Engineer: The surface this nanobody covers on MraZ, a bacterial transcriptional regulator, is mostly helical, with strands and loops alongside. Both chains are numbered sequentially, without an antibody scheme.

Target: MFIGEYSHSIDEKGRLSVPVKFRADLATGAVLTRGLDGCLWLYTVEEWQKIADEVSALPITQKKARSFSRFVLSGAMDLNLDKAGRINCPKYLNDYAGIKNKVVITGMHNRLEIWAEEKWSKFRDEMEKNSDEVAEELENIGF

Starting binder: DVQLQASGGGSVQAGGSLRLSCVASQNAPGILFVGWYRQVPGSQRERVALIIDGIDFVAGSVEGRFTISRDNAKNSIYLQMNNLKPEDSAVYYCRATMKKDYWGQGTQVTVSS

Computed backbone of the complex, before any changes:
Amino acid sequence: MFIGEYSHSIDEKGRLSVPVKFRADLATGAVLTRGLDGCLWLYTVEEWQKIADEVSALPITQKKARSFSRFVLSGAMDLNLDKAGRINCPKYLNDYAGIKNKVVITGMHNRLEIWAEEKWSKFRDEMEKNSDEVAEELENIGF
Amino acid sequence: DVQLQASGGGSVQAGGSLRLSCVASQNAPGILFVGWYRQVPGSQRERVALIIDGIDFVAGSVEGRFTISRDNAKNSIYLQMNNLKPEDSAVYYCRATMKKDYWGQGTQVTVSS
């Protein structure tokens, strides 16, 4: 189970330290892909396999399903933690997410999300500034 | 261990509506996806609707007629079925996938012409 918020940095070679708390769960491998809202999603291999199987079975005749499949599956990269507990984030994923140096890693139960710090700060500021409005929007969405 | 209880099935005439409910026995924050499947005797179980990462999909055969939704406060997922057709008659099963798959016991939907 992934929970919490952690500030970190990505180095010039695209390496990012995974919080020690999560390293055991990712020890057998991880998958990094594009996330919605301009972040990256990081799954265990086991969780990823279940997602990939379901996404691959989506109705190919529907544009929404094809778009989601390409977005999630075609950009996915399997990777492993190195000896120091770091993952190597490929440039194309960093570019998609706007990641240059400072990141925030957030736990979303079934995945980790990796955000450029600037994007996450804007999101968090909007949440704090408009807390009643955001809560109302979430209730209207039903999730 | 999570248990899923499906309900809301029944008999309805073609063109009618039903709302299926599936309640989880406990809060399950590690869910990867949830869905509704259906099966007629002698056929394979087919996926009707899915929610994955907050995005909903429905099968082409029910597009525009069925809607899946989730209420985390009630540990529930729903399937709203509108403009029902006789070919929609089946046993409907809810599914939640976490570390393993959990299935509801099924609820019968019968649509008469």

Analyst: Every structure and outcome here is a computed prediction, not an assay result. At the start, the binder's CDR2 lies against the target's Leu36, Trp41, Leu58 and Phe68, while CDR1 and CDR3 meet a polar stretch including target Glu47, Lys50, Glu54 and Asn110.

Engineer: Is Ile55Val, in CDR2, a favourable swap?

Analyst: Yes, it is predicted to be, and it enters the parent sequence, our best design so far. Isoleucine rests on target Leu36 and Phe68; valine, one carbon smaller, keeps only Phe68. It may fit more easily, but the contacts don't explain the gain.

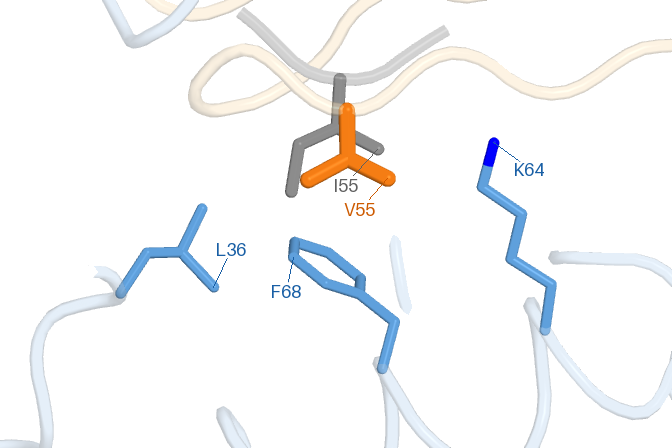
Ile55Val near target Leu36, Lys64 and Phe68, with the old side chain gray, the new one orange and target residues blue. Only one of the repeated predictions is pictured each time, with dashes for its possible hydrogen bonds; some don't hold up in repeat predictions, and the text doesn't count them.

Engineer: Is Ala59Glu + Thr97Tyr + Met98Arg a gain or a loss?

Analyst: A predicted gain, and all three are kept. In CDR3, threonine only grazes target Lys50, whereas tyrosine packs against it, as a ring can along lysine's carbon chain. Arg98 gives up methionine's backbone hydrogen bond to that lysine, and CDR2 position 59 stays peripheral. The tyrosine is a plausible contributor, but no swap is isolated.

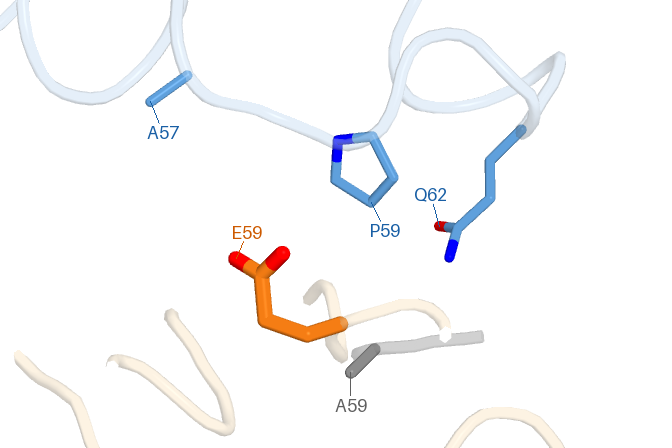
Ala59Glu beside target Ala57, Pro59 and Gln62.

Engineer: Does Leu32Ser, in CDR1, favour or disfavour binding?

Analyst: Neither, by prediction, so the parent sequence stands. Leucine packs against target Glu47, Ile51 and Asn110. Serine still touches Ile51 and hydrogen-bonds to the other two, apparently an even trade of nonpolar surface for polar bonds.

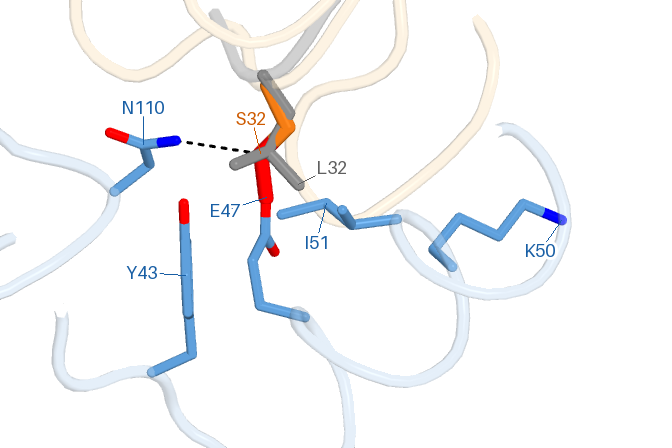
Leu32Ser among target Glu47, Ile51 and Asn110.

Engineer: How would Leu32Phe change the interaction?

Analyst: It is expected to weaken it, and is dropped. The ring keeps leucine's contacts with target Ile51 and Asn110 but loses Glu47. This partly polar site may accommodate a bulky aromatic poorly.

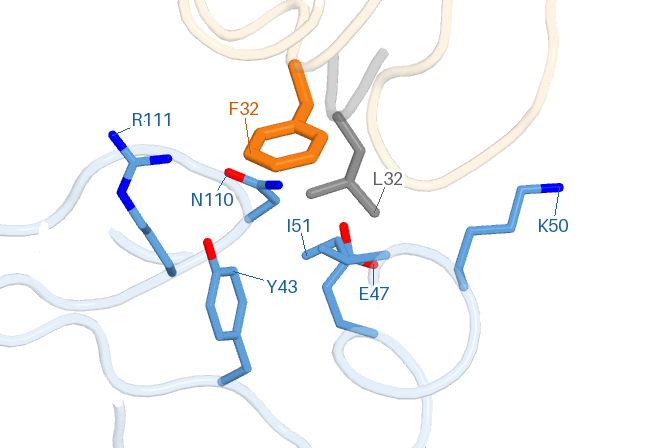
Leu32Phe among target Glu47, Ile51, Asn110 and Arg111.

Engineer: Is Ala28Ile + Gly30Ile + Asp56Thr favourable?

Analyst: No, the prediction is strongly unfavourable, so none is kept. In CDR1, Ile28 finds no stable partner, while Ile30 settles against target His109, which glycine only brushes. In CDR2, Thr56 hydrogen-bonds to target Lys64 but lacks aspartate's salt bridge. Framework Arg47 also loses its bonds to target Glu54. Lost charge pairing or a stiffer CDR1 could be responsible.

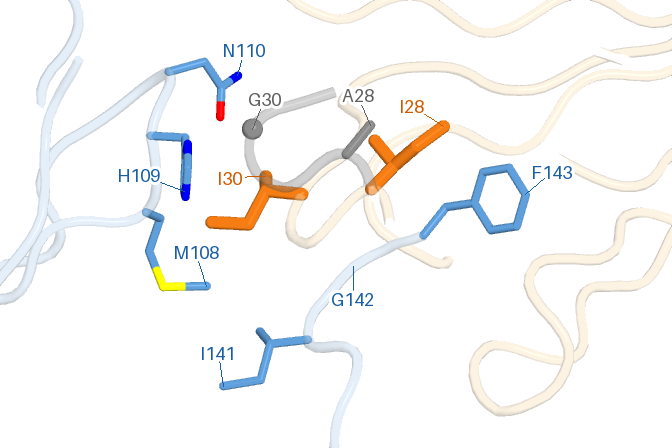
Gly30Ile and Ala28Ile near target His109, Asn110 and Gly142.

Engineer: Gain or loss for Ile31Phe + Leu32Ser + Val58Leu?

Analyst: A large predicted gain, giving a new parent sequence. Ser32 hydrogen-bonds to target Glu47 and Asn110 while retaining leucine's packing partners. Phe31 loses isoleucine's contacts with target Asn110 and Phe143, and CDR2's Leu58 keeps valine's backbone bond to target Gln62. Binder Asp53 and Tyr97 pick up target Asn110 and Glu47, respectively. Since serine alone is neutral, the benefit presumably needs one or both accompanying swaps.

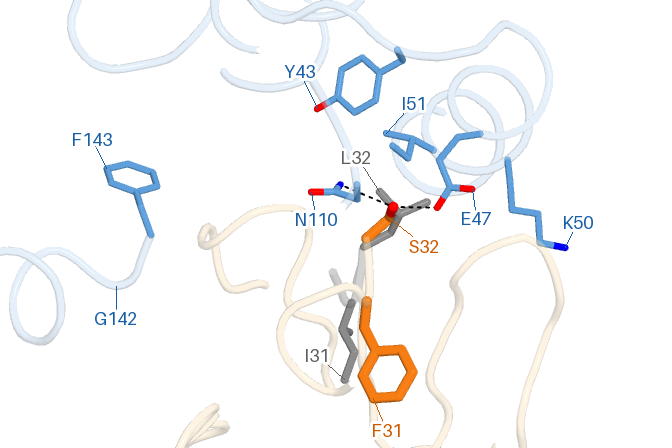
Leu32Ser and Ile31Phe near target Glu47, Ile51, Asn110 and Phe143.

Engineer: What does Ile52Thr + Gly54Asn + Arg95Ser do for binding?

Analyst: It heavily disfavours it in the model, which finds no reliable bound arrangement, so the set is discarded. In the parent sequence, CDR2's Ile52 lies against target Glu54, Val55, Leu58 and Phe68, its neighbour Gly54 makes little contact, and CDR3's Arg95 forms a salt bridge with target Glu54. Removing both nonpolar bulk and a charge pair is a likely cause.

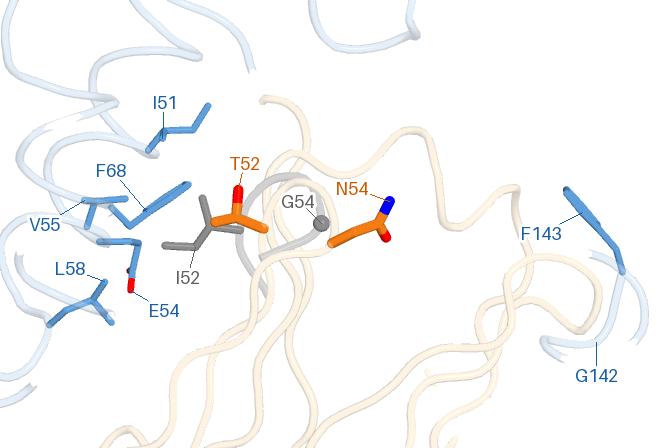
Ile52Thr and Gly54Asn near target Val55, Leu58, Phe68 and Phe143.

Engineer: How would Ile52Tyr alone affect the interaction?

Analyst: It is predicted to weaken it greatly, again with no trustworthy complex, so isoleucine stays. The largely hydrophobic patch around target Val55, Leu58 and Phe68 probably lacks room for a long ring with a hydroxyl tip.

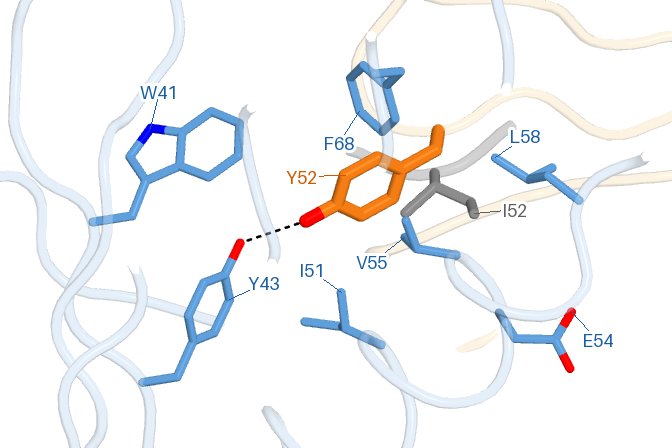
Ile52Tyr among target Ile51, Val55, Leu58 and Phe68.

Engineer: Is Pro29Ser + Tyr97Phe + Arg98Met a favourable change?

Analyst: No, it is computed to be unfavourable and isn't kept. Ser29 in CDR1 gains a hydrogen bond to target His109, and Phe97 packs like tyrosine on target Glu47 and Lys50. But in this parent sequence Arg98 forms a salt bridge with target Glu47, lies against Asn110 and bonds to the His109 backbone; methionine merely skims Glu47. That is the likeliest cost, though it isn't tested alone.

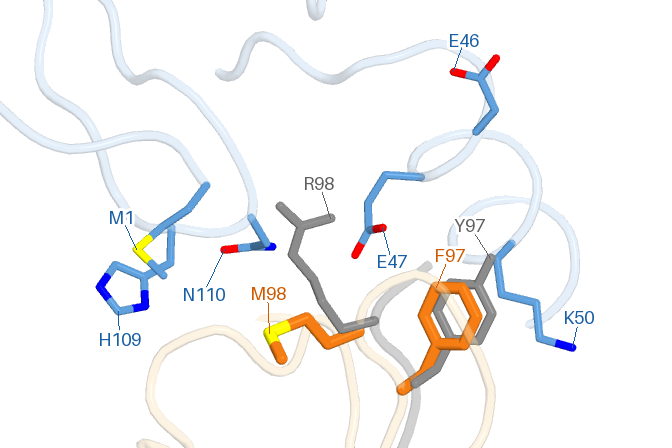
Tyr97Phe and Arg98Met near target Glu47, Lys50, His109 and Asn110.

Engineer: Is Ser32Ile + Phe33Asn + Tyr97Glu a gain or a loss?

Analyst: A heavy predicted loss, without a dependable pose, so the parent sequence stays. The swaps remove serine's hydrogen-bonding hydroxyl and two rings: CDR1's Phe33, on target Lys50 and Glu54, and Tyr97, on target Glu47 and Lys50. Glu97 could also repel target Glu47.

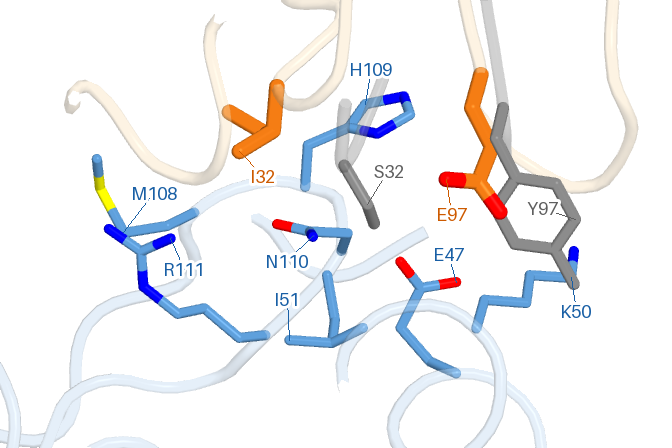
Ser32Ile and Tyr97Glu near target Glu47, Lys50 and Asn110.

Engineer: Does Gly54Leu + Arg95Ser + Tyr97Glu favour or disfavour binding?

Analyst: It is predicted to disfavour it sharply, yields no convincing complex and is set aside. Leucine adds bulk where glycine only brushes target Gly142 and Phe143. CDR3 loses Arg95's salt bridge and Tyr97's packing, and turns more negative beside target Glu47 and Glu54, which may be the greater problem.

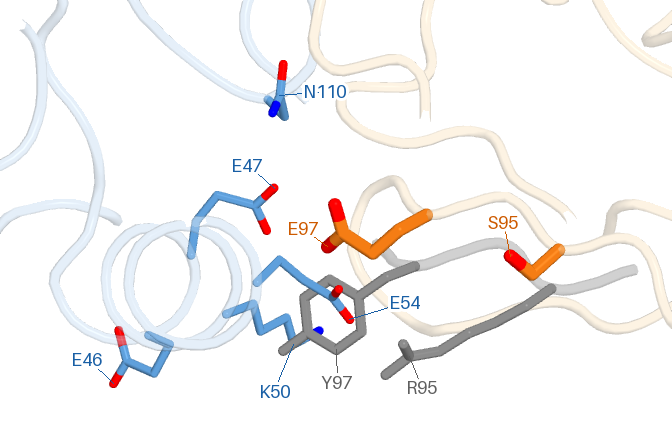
Tyr97Glu and Arg95Ser near target Glu47, Lys50 and Glu54.

Engineer: How would Pro29Lys + Gly54Leu + Leu58Tyr change things?

Analyst: Modelled binding is much weaker, so nothing carries forward. Lys29 hardly reaches target His109, like proline; Leu54 finds no lasting contact; Tyr58 keeps the backbone bond to target Gln62. Yet binder Ser32, Tyr97 and Arg98 all stop packing on target Glu47, suggesting a shift that can't be pinned on one swap.

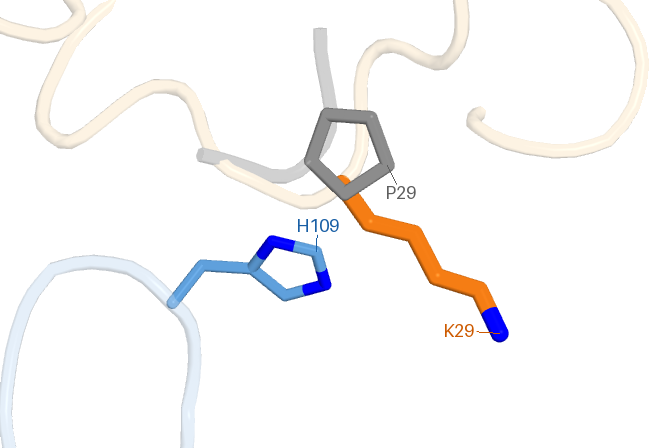
Pro29Lys beside target His109.

Engineer: Is Gly54Thr favourable?

Analyst: Yes, by prediction, and it joins the parent sequence. Threonine only grazes target Leu36, in place of glycine's faint contacts with Gly142 and Phe143. Elsewhere, binder Tyr37 and Arg47 regain hydrogen bonds to target Glu54 and binder Phe33 reaches target Ile51, while binder Ile52 and Asp53 shed some contacts. The benefit may be indirect, through how CDR2 sits.

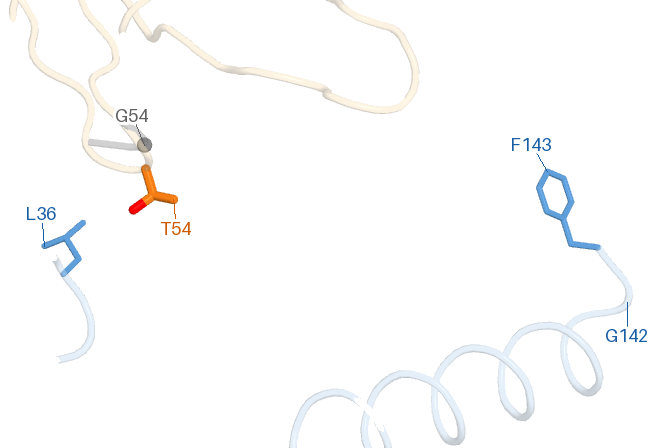
Gly54Thr near target Leu36, Gly142 and Phe143.

Engineer: Gain or loss for Ser32Asp?

Analyst: A large predicted loss, so serine remains. Aspartate still hydrogen-bonds to target Asn110, but replaces serine's bond to target Glu47 with two negative charges close together. That repulsion probably unsettles the interface, where binder Arg47 also loses its hold on target Glu54 and Ala57.

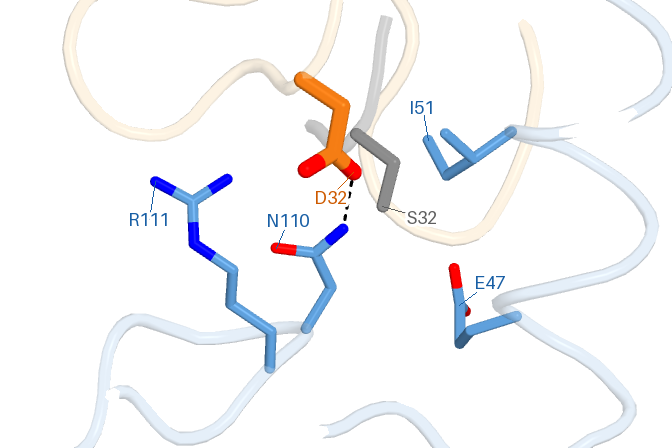
Ser32Asp among target Glu47, Ile51, Asn110 and Arg111.

Engineer: Does Asp56Glu favour or disfavour binding?

Analyst: It is expected to do neither, and aspartate stays. The longer glutamate loses the salt bridge to target Lys64 but keeps the backbone hydrogen bond, suggesting that this bridge is dispensable.

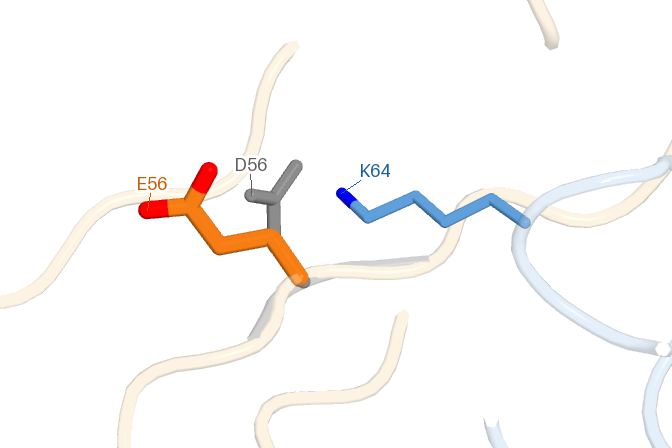
Asp56Glu beside target Lys64.

Engineer: How would Leu58Ile change the interaction?

Analyst: It likely wouldn't, according to the model, so leucine stays. Both bond to target Gln62 through the backbone, which either side chain allows.

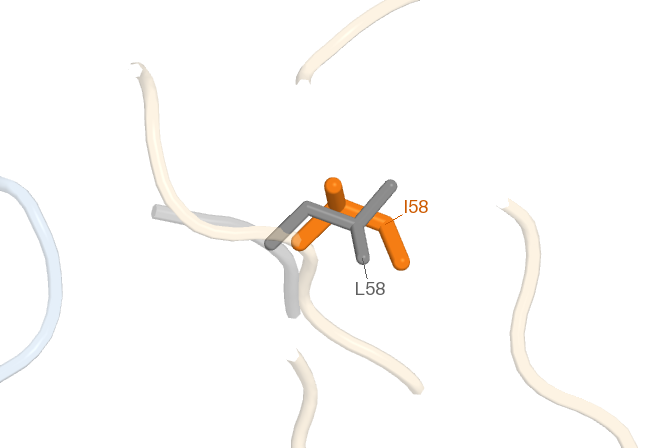
Leu58Ile, with no target residue near enough to be drawn.

Engineer: Which design is best overall?

Analyst: The parent sequence from the Gly54Thr trial, carrying Ile31Phe + Leu32Ser + Gly54Thr + Ile55Val + Val58Leu + Ala59Glu + Thr97Tyr + Met98Arg. It is predicted to bind far better than the start, with a confidently modelled interface.

Final binder: DVQLQASGGGSVQAGGSLRLSCVASQNAPGFSFVGWYRQVPGSQRERVALIIDTVDFLEGSVEGRFTISRDNAKNSIYLQMNNLKPEDSAVYYCRAYRKKDYWGQGTQVTVSS

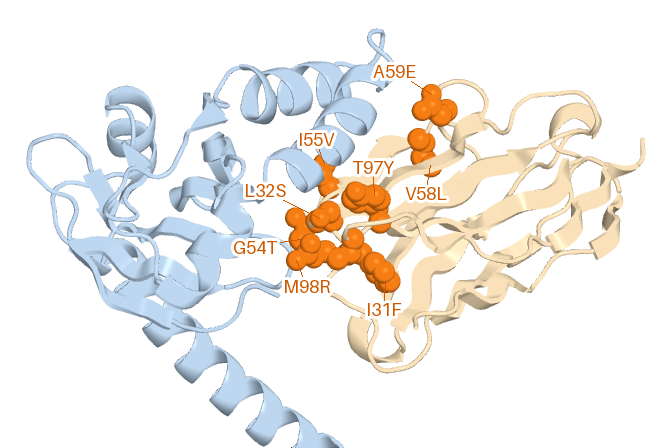
The whole final complex, with the target pale blue, the binder pale orange and side chains that differ from the start as orange spheres.

Engineer: So what does this target want from a binder?

Analyst: The predictions favour nonpolar CDR2 side chains against target Phe68: isoleucine at binder position 52, valine at 55 and the unchanged Phe57, with threonine preferred to glycine at 54. Binder Asp53 pairs with target Arg111, while positions 56 and 58 supply backbone bonds and tolerate conservative swaps.

On the polar stretch, they favour rings at binder positions 33 and 97 against target Lys50, and a small, neutral serine at 32, in company with Phe31 and Leu58. Binder Arg47 and Arg95 pair with target Glu54, and binder Arg98 with target Glu47, though no arginine is tested alone.

They disfavour aspartate or phenylalanine at binder position 32, tyrosine at 52, and combinations that strip away those rings or arginines or add negative charge near the target's glutamates.